Nanobody substitutions against a DUF6911 family protein from Enterobacteriaceae

Target, a DUF6911 family protein (possibly one domain of it): MDWKKGTLTLDILNSGDDSAEMLQVRTENDYYLITLGEIVEDEYQVRTYWDSSKPDIGMVILGDYWPESQLTKDCELIVKILKEFFDTGNVSKELLN
Binder, starting nanobody: QVQLQESGGGLVQPGGSLRLSCAASGLTDLYYVRGWFRQAPGKEREFVAMISLIGGRTDYADSVKGRFTISRDNGKNTVYLQMDSLKPEDTAVYYCAAASLRPGRMSEPGAYDSWGQGTQVTVSS

The two are predicted to dock like this:
């Protein structure tokens, strides 16, 4: 019924320094939010999809507010990012920053 | 939305130990990062520790590495901060925080969506 809405999480157990820990996709109402958690120089940071051409107006996705610049409707992009993460254990900064 | 409630603060002598708890309730499904911050009088809120509930990765401020340990309970939405070898400079109000993986570094307060009310830790002889 509600597969238009949900979460997919991929993780890497025992990730080392300067490596990705997890990639998460959240979706609702044909919008996707995709975030990568990683360790860089002993610090946990999160990268996300970013489109600076979009306005700062946001919407609620799965109960939380997110600016439209961090959302995409491009499912093919989401599949590309998921595949890169699966194949390499990380995602290029061109795709997530 | 998630609600956080800290407990376990108190008065302790230098070199002593305390264990803080942070219970989470409400819509916790998407708040996979938990953090501890502290604020001493007249100072800004500073990062202490974080844990990712997905992969278990932790991070600590340099000033507490080796002395503090963040952990979680099995199957519960509670995280702990074990504080050992406490020093007077650890005196502060300690805040629990939760994040839904906002872009940025998890050592920054702005990365966190929800905050507890705080619990006082005082290290004094």
């Amino acid at each position: 019924m509600d597969w238009k809405k949900g979460t997919l999480t991929l993780d890497i157990l025992n990730s080392g320094d300067d490596s990705a820990e997890m990639l998460q996709v959240r979706t609702e109402n044909d919008y996707y939010l995709i975030t990568l958690g990683e360790i860089v120089e002993d610090e946990y940071q999160v990268r996300t999809y970013w489109d600076s051409s979009k306005p700062d107006i946001g919407m609620v996705i799965l109960g939380d507010y997110w600016p439209e610049s961090q959302l995409t409707k491009d499912c093919e992009l989401i599949v590309k990012i998921l595949k890169e993460f699966f194949d390499t254990g990380n995602v290029s900064k061109e795709l997530l920053n | 939305q998630v609600q956080l409630q800290e407990s376990g603060g108190g008065l302790v002598q230098p070199g002593g130990s305390l264990r803080l708890s942070c219970a989470a309730s409400g819509l916790t499904d998407l708040y996979y990062v938990r953090g501890w911050f502290r604020q001493a009088p007249g100072k800004e809120r500073e990062f202490v520790a974080m844990i990712s509930l997905i992969g278990g990765r932790t991070d600590y401020a340099d000033s507490v590495k080796g002395r503090f340990t963040i952990s979680r309970d099995n199957g519960k939405n509670t995280v702990y901060l074990q504080m050992d070898s406490l020093k007077p400079e650890d005196t502060a109000v300690y805040y629990c925080a939760a994040a839904s993986l906002r872009p940025g570094r998890m050592s920054e307060p702005g990365a966190y969506d929800s905050w507890g009310q705080g619990t006082q830790v005082t290290v004094s002889s």

Every structure and every binding outcome below is computed with a model that scores the interface; nothing here is measured. Residues in both chains are numbered sequentially along the sequences shown, not by an antibody scheme.

1. Step 1 makes the substitution V33L in CDR1 of the binder. The predicted effect on target engagement is an improvement over the template. V33 has no steady contact with the target, whereas L33 rests against target Y44. Binder R57 also gains side-chain hydrogen bonds to target S15, at both its side chain and its backbone. The likely reason is that the longer nonpolar side chain reaches the tyrosine. L33 enters the template.

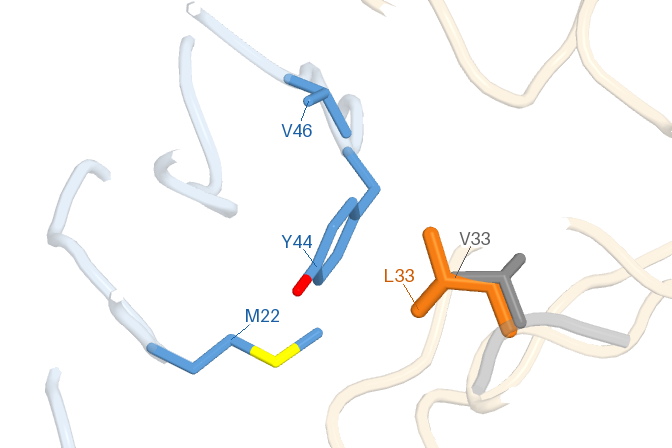
Close-up of V33L, with the old side chain in gray, the new one in orange and target residues M22, Y44 and V46 in blue. The close-ups each come from a single predicted structure, whose polar contacts are dashed; the description keeps to bonds found in a majority of the models.

2. Step 2 makes the substitution R102F in CDR3. Predicted binding by the R102F variant trails that of the template by a wide margin. In the template, the R102 side chain hydrogen-bonds to the backbone of target Y65 and lies against target W66. F102 has no reliably modelled position, so its own contacts cannot be described. Phenylalanine has no polar group in its side chain to replace that hydrogen bond, which probably accounts for much of the loss. R102 stays.

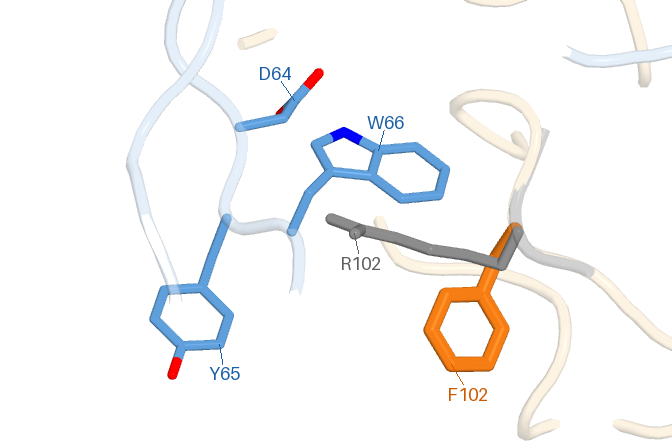
Close-up of R102F, with target residues D64, Y65 and W66.

3. Step 3 makes the substitution G55L in CDR2. Evaluated for its effect on binding, it gets an unfavorable predicted call. The backbone hydrogen bond from position 55 to target E21 survives, and L55 adds contacts with target L13 and E21. Elsewhere, binder Y32 loses target Q24 and binder M106 loses target V46. Bulk introduced at a glycine may disturb the neighboring fit, though the contacts do not prove it. G55 stays.

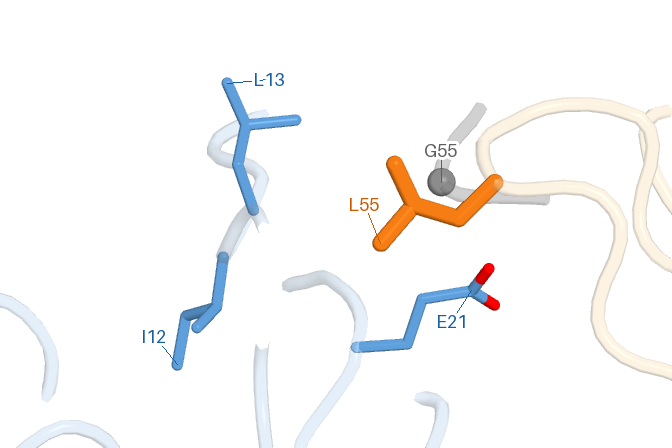
Close-up of G55L, with target residues I12, L13 and E21.

4. Step 4 makes the substitution Y32P in CDR1. The predicted effect on target engagement is an improvement over the template. Y32 lies against target Q24, while P32 lies against target M22 instead. Binder D113 now comes near target D64, a pairing of like charges that should not help. The contacts alone do not explain the gain; proline's rigidity, which may steady the loop, is one possibility. P32 joins L33 in the template.

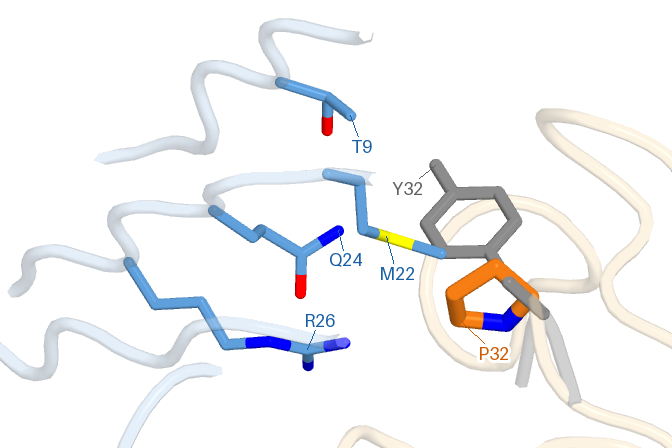
Close-up of Y32P, with target residues T9, M22, Q24 and R26.

5. Step 5 makes the substitution S100I in CDR3. Predicted binding by the S100I variant trails that of the template. S100 only grazes target R26, D64 and W66; I100 presses on all three, and binder L101 picks up contacts with target T35, L36 and G37. In exchange, binder L30 loses target R26 and L62, and binder S52 loses target Y44. A nonpolar side chain beside the charged R26 and D64 is probably a poor match, despite the added contact. S100 stays.

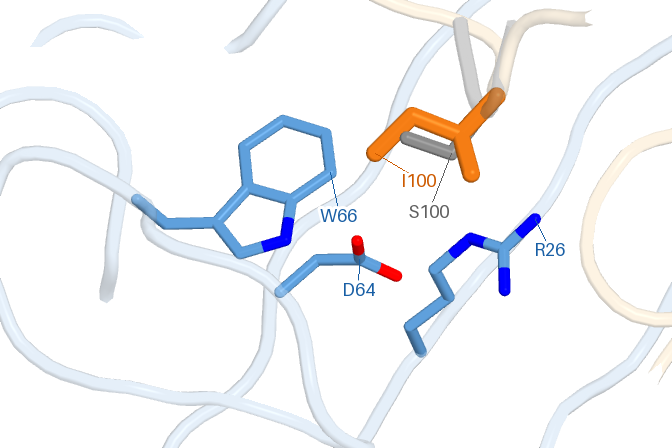
Close-up of S100I, with target residues R26, D64 and W66.

6. Step 6 makes the substitution L33I in CDR1. Evaluated for its effect on binding, it gets a neutral predicted call. I33 keeps the contact with target Y44 that L33 makes. Binder S52 loses its packing on Y44, and the D59 side chain loses its hydrogen bond to the Y44 backbone. Leucine and isoleucine are equally nonpolar and alike in size, which fits the near tie. The template keeps L33.

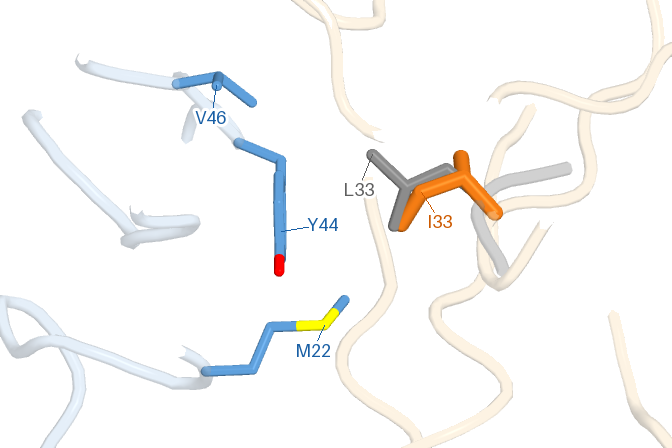
Close-up of L33I, with target residues M22, Y44 and V46.

7. Step 7 makes the substitutions L33A + S52R, in CDR1 and CDR2. The predicted effect on target engagement is a large reduction relative to the template. A33 has no steady contact, so the packing of L33 on target Y44 is gone. R52 keeps Y44, touches target M22 and forms a salt bridge with target E21, but binder I54 loses M22 and binder G55 loses its backbone hydrogen bond to E21. The salt bridge evidently does not make up for the rest, and the pair does not show which substitution costs more. Neither is kept.

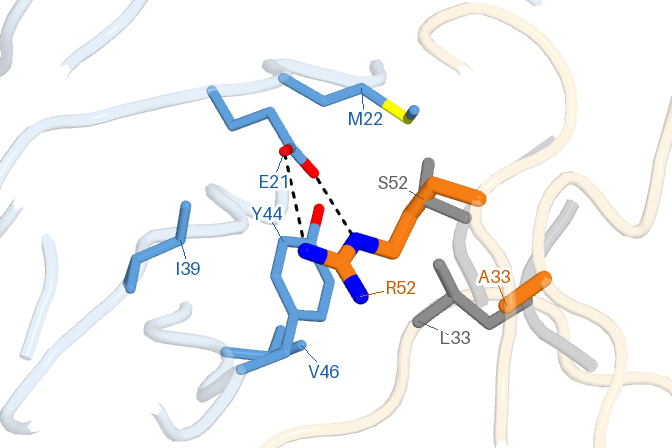
Close-up of L33A + S52R, with target residues E21, M22, I39, Y44 and V46.

8. Step 8 makes the substitutions S100R + R102L, both in CDR3. Predicted binding by this variant trails that of the template by a wide margin. R100 packs on target D64 and W66, and its side chain hydrogen-bonds to the Y65 backbone, the bond that R102 makes in the template. L102 only grazes target V46, W66 and Q70, and binder P103 loses Q70. An arginine two positions away does not appear to stand in for R102, although the two effects cannot be separated. The template is unchanged.

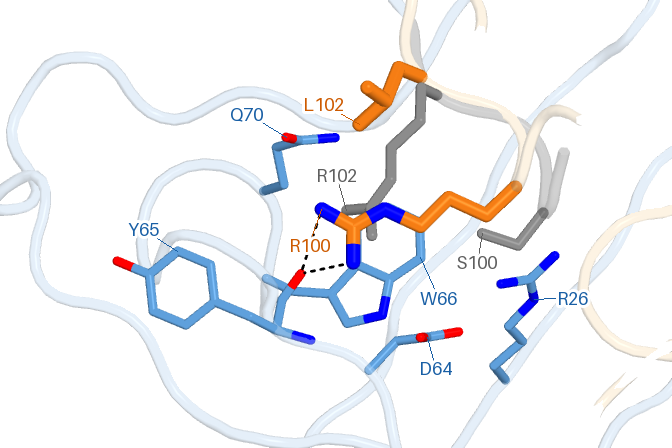
Close-up of S100R + R102L, with target residues R26, D64, Y65, W66 and Q70.

9. Step 9 makes the substitution M50R in CDR2. Evaluated for its effect on binding, it gets an unfavorable predicted call. Both M50 and R50 pack on target Y44. Around R50, however, binder S52 and R57 lose their packing on Y44, and G55 loses its backbone hydrogen bond to target E21. A charged side chain probably suits this crowded spot against the tyrosine less well than methionine does. M50 stays.

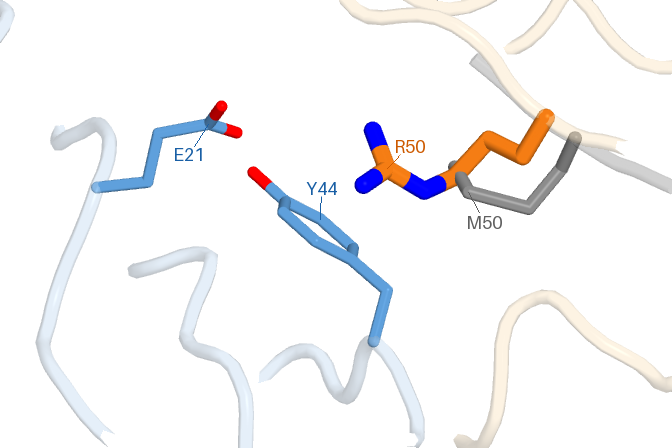
Close-up of M50R, with target residues E21 and Y44.

10. Step 10 makes the substitutions P32Y + P103M, in CDR1 and CDR3. The predicted effect on target engagement is a large reduction relative to the template. Y32 touches target M22 and Q24, where P32 touches M22 alone. P103 packs on target T48, W50 and Q70, but M103 keeps only T48. P32Y undoes the gain of step 4, so it probably contributes, but the share due to P103M is not isolated. Both prolines stay.

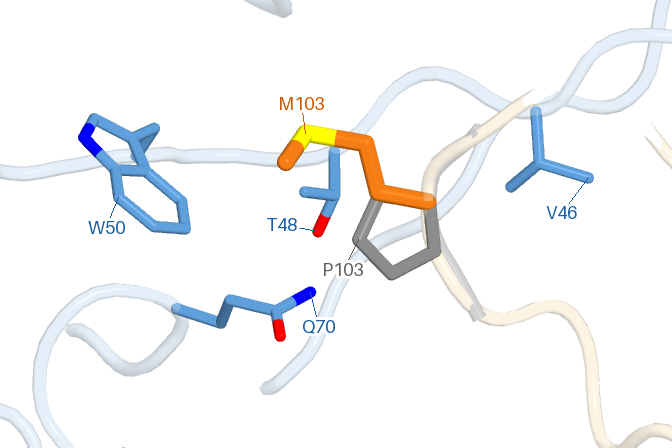
Close-up of P103M, with target residues V46, T48, W50 and Q70.

11. Step 11 makes the substitution L101D in CDR3. Predicted binding by the L101D variant trails that of the template by a wide margin. L101 packs on target M22, T35 and V46. D101 drops M22 and V46, turning to target L33, T35 and W66, with hydrogen bonds to T35 and, through its backbone, to Q70. A negative charge is likely a poor substitute for a nonpolar side chain beside M22 and V46. L101 stays.

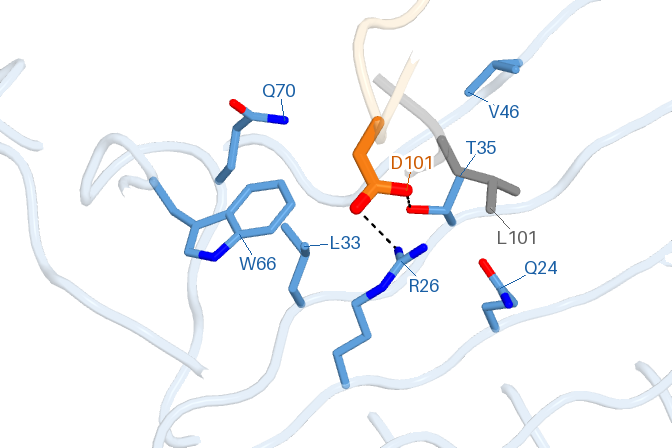
Close-up of L101D, with target residues Q24, R26, L33, T35, V46, W66 and Q70.

12. Step 12 makes the substitution P103G in CDR3. Evaluated for its effect on binding, it gets an unfavorable predicted call. P103 packs on target T48, W50 and Q70, while G103 merely grazes V46. New hydrogen bonds from binder S100 to target R26 and D64 do not rescue the variant. Glycine has no side chain to fill the space, which plausibly explains the loss. P103 stays.

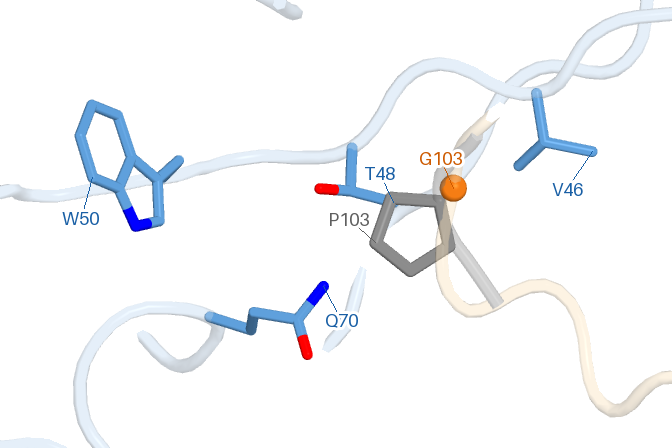
Close-up of P103G, with target residues V46, T48, W50 and Q70.

13. Step 13 makes the substitutions Y31R + D59N, in CDR1 and CDR2. The predicted effect on target engagement is an improvement over the template. Y31 hydrogen-bonds to target D64; R31 forms a salt bridge with it, though it also sits near the like-charged target R26. D59 lies near target E43 and its side chain bonds to the Y44 backbone, while the N59 side chain bonds to the D42 backbone. The pair adds a positive charge near one target acid and removes a negative charge near another, a plausible shared reason. Neither is tested alone, so the credit stays joint. Both enter the template.

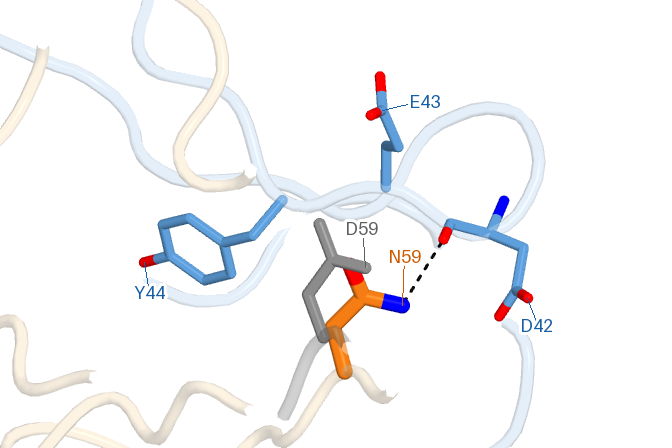
Close-up of D59N, with target residues D42, E43 and Y44.

14. Step 14 makes the substitution S52G in CDR2. Predicted binding by the S52G variant trails that of the template by a wide margin. S52 hydrogen-bonds to target E21 and packs on target Y44; G52 only grazes E21. Binder I54 also loses target T9 and M22, and G55 loses its backbone hydrogen bond to E21. Glycine lacks the hydroxyl needed for the serine's bond, a likely part of the cost. S52 stays.

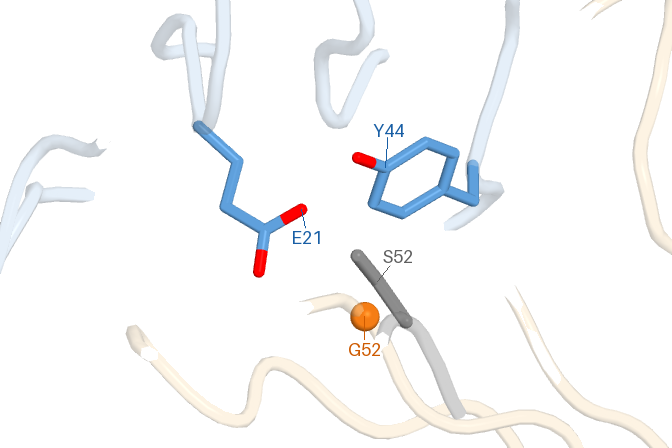
Close-up of S52G, with target residues E21 and Y44.

15. Step 15 makes the substitution R105H in CDR3. Evaluated for its effect on binding, it gets a neutral predicted call. R105 packs on target E43 and forms a salt bridge with it. H105 hydrogen-bonds to both E43 and Q45 and packs on both. The added polar contact with Q45 may offset the lost salt bridge. The template keeps R105.

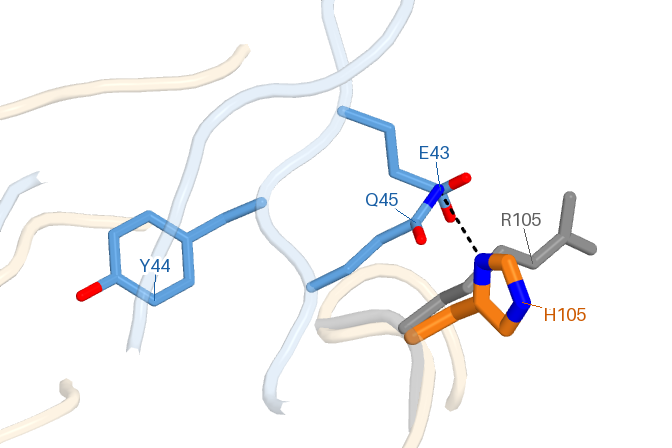
Close-up of R105H, with target residues E43, Y44 and Q45.

16. Step 16 makes the substitution L101I in CDR3. The predicted effect on target engagement is a reduction relative to the template. I101 keeps target M22 and V46 but loses Q24 and T35, and binder L30 gives up its contacts with target R26 and L62. Isoleucine is just as nonpolar as leucine, so side-chain shape probably matters here. L101 stays.

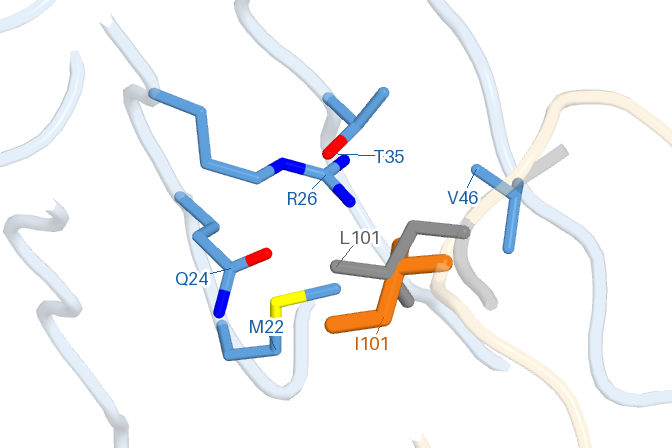
Close-up of L101I, with target residues M22, Q24, R26, T35 and V46.

17. Step 17 makes the substitutions N59Y + P103L, in CDR2 and CDR3. Predicted binding by this variant trails that of the template by a wide margin. Y59 packs on target D42 and E43 but loses the side-chain hydrogen bond to the D42 backbone. L103 keeps target T48 and loses W50 and Q70. Extra nonpolar bulk at 103 evidently does not reproduce proline's contacts, but the two losses cannot be apportioned. N59 and P103 stay.

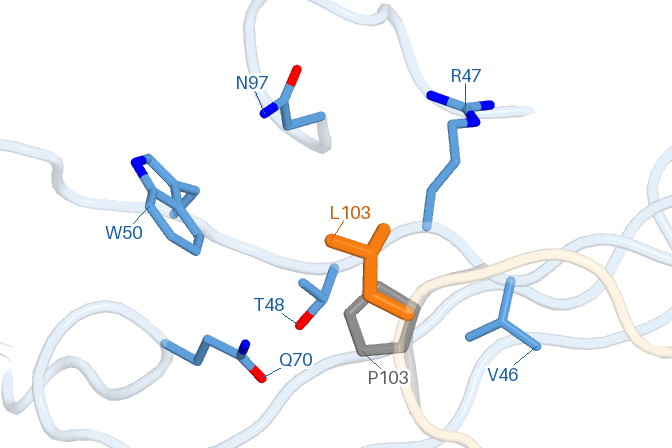
Close-up of P103L, with target residues V46, R47, T48, W50, Q70 and N97.

18. Step 18 makes the substitutions R31H + S107Y, in CDR1 and CDR3. Evaluated for its effect on binding, the pair gets an unfavorable predicted call. H31 keeps a hydrogen bond to target D64 but not the salt bridge of R31. S107 hydrogen-bonds to target E43, whereas Y107 only packs on it. Both positions trade a polar or charged contact for a weaker one, a plausible reason, though neither is isolated. R31 and S107 stay.

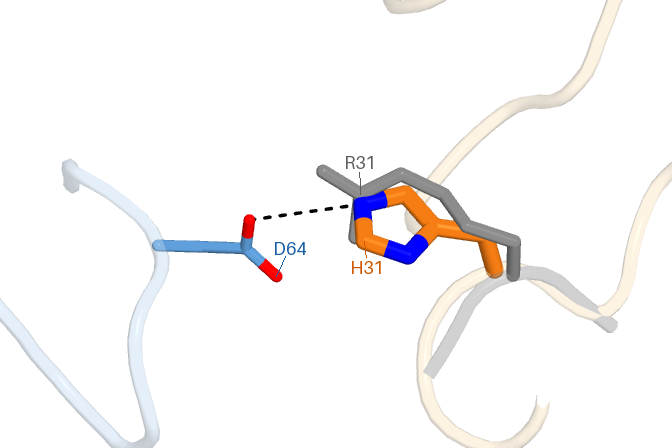
Close-up of R31H, with target residue D64.

The best design is therefore the template from step 13, carrying Y31R, Y32P, V33L and D59N. It is predicted to bind far better than the starting nanobody.

Final design: QVQLQESGGGLVQPGGSLRLSCAASGLTDLRPLRGWFRQAPGKEREFVAMISLIGGRTNYADSVKGRFTISRDNGKNTVYLQMDSLKPEDTAVYYCAAASLRPGRMSEPGAYDSWGQGTQVTVSS

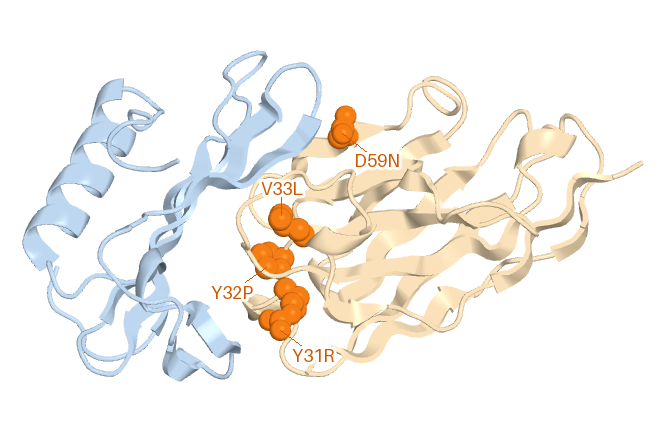
The whole final complex, with the target in pale blue, the binder in pale orange and the side chains that differ from the start as orange spheres.

What this target wants from a binder, as far as the predictions go, is a CDR3 that holds its key residues. Position 102 favors arginine, for the Y65 backbone and W66. Position 101 favors leucine against M22 and V46; isoleucine is worse and aspartate far worse. Position 103 favors proline against T48, W50 and Q70: glycine is worse, and methionine and leucine fail in pairs. Position 100 favors a small serine over isoleucine. Position 105 accepts arginine or histidine near E43.

In CDR2, the predictions favor serine at 52, for E21 and Y44, methionine at 50 and glycine at 55. In CDR1, leucine or isoleucine at 33 suits Y44, and proline at 32 is preferred to tyrosine. Arginine at 31 beside D64 and asparagine at 59 near D42 look favorable, but only as a pair.

The things to avoid are negative charge near target D42, E43 and D64 (a lesson resting mainly on that pair), charge in place of the nonpolar residues at 50 and 101, and trimming 52 or 103 to glycine. New contacts are not enough by themselves: several variants gain them and are still predicted to bind worse.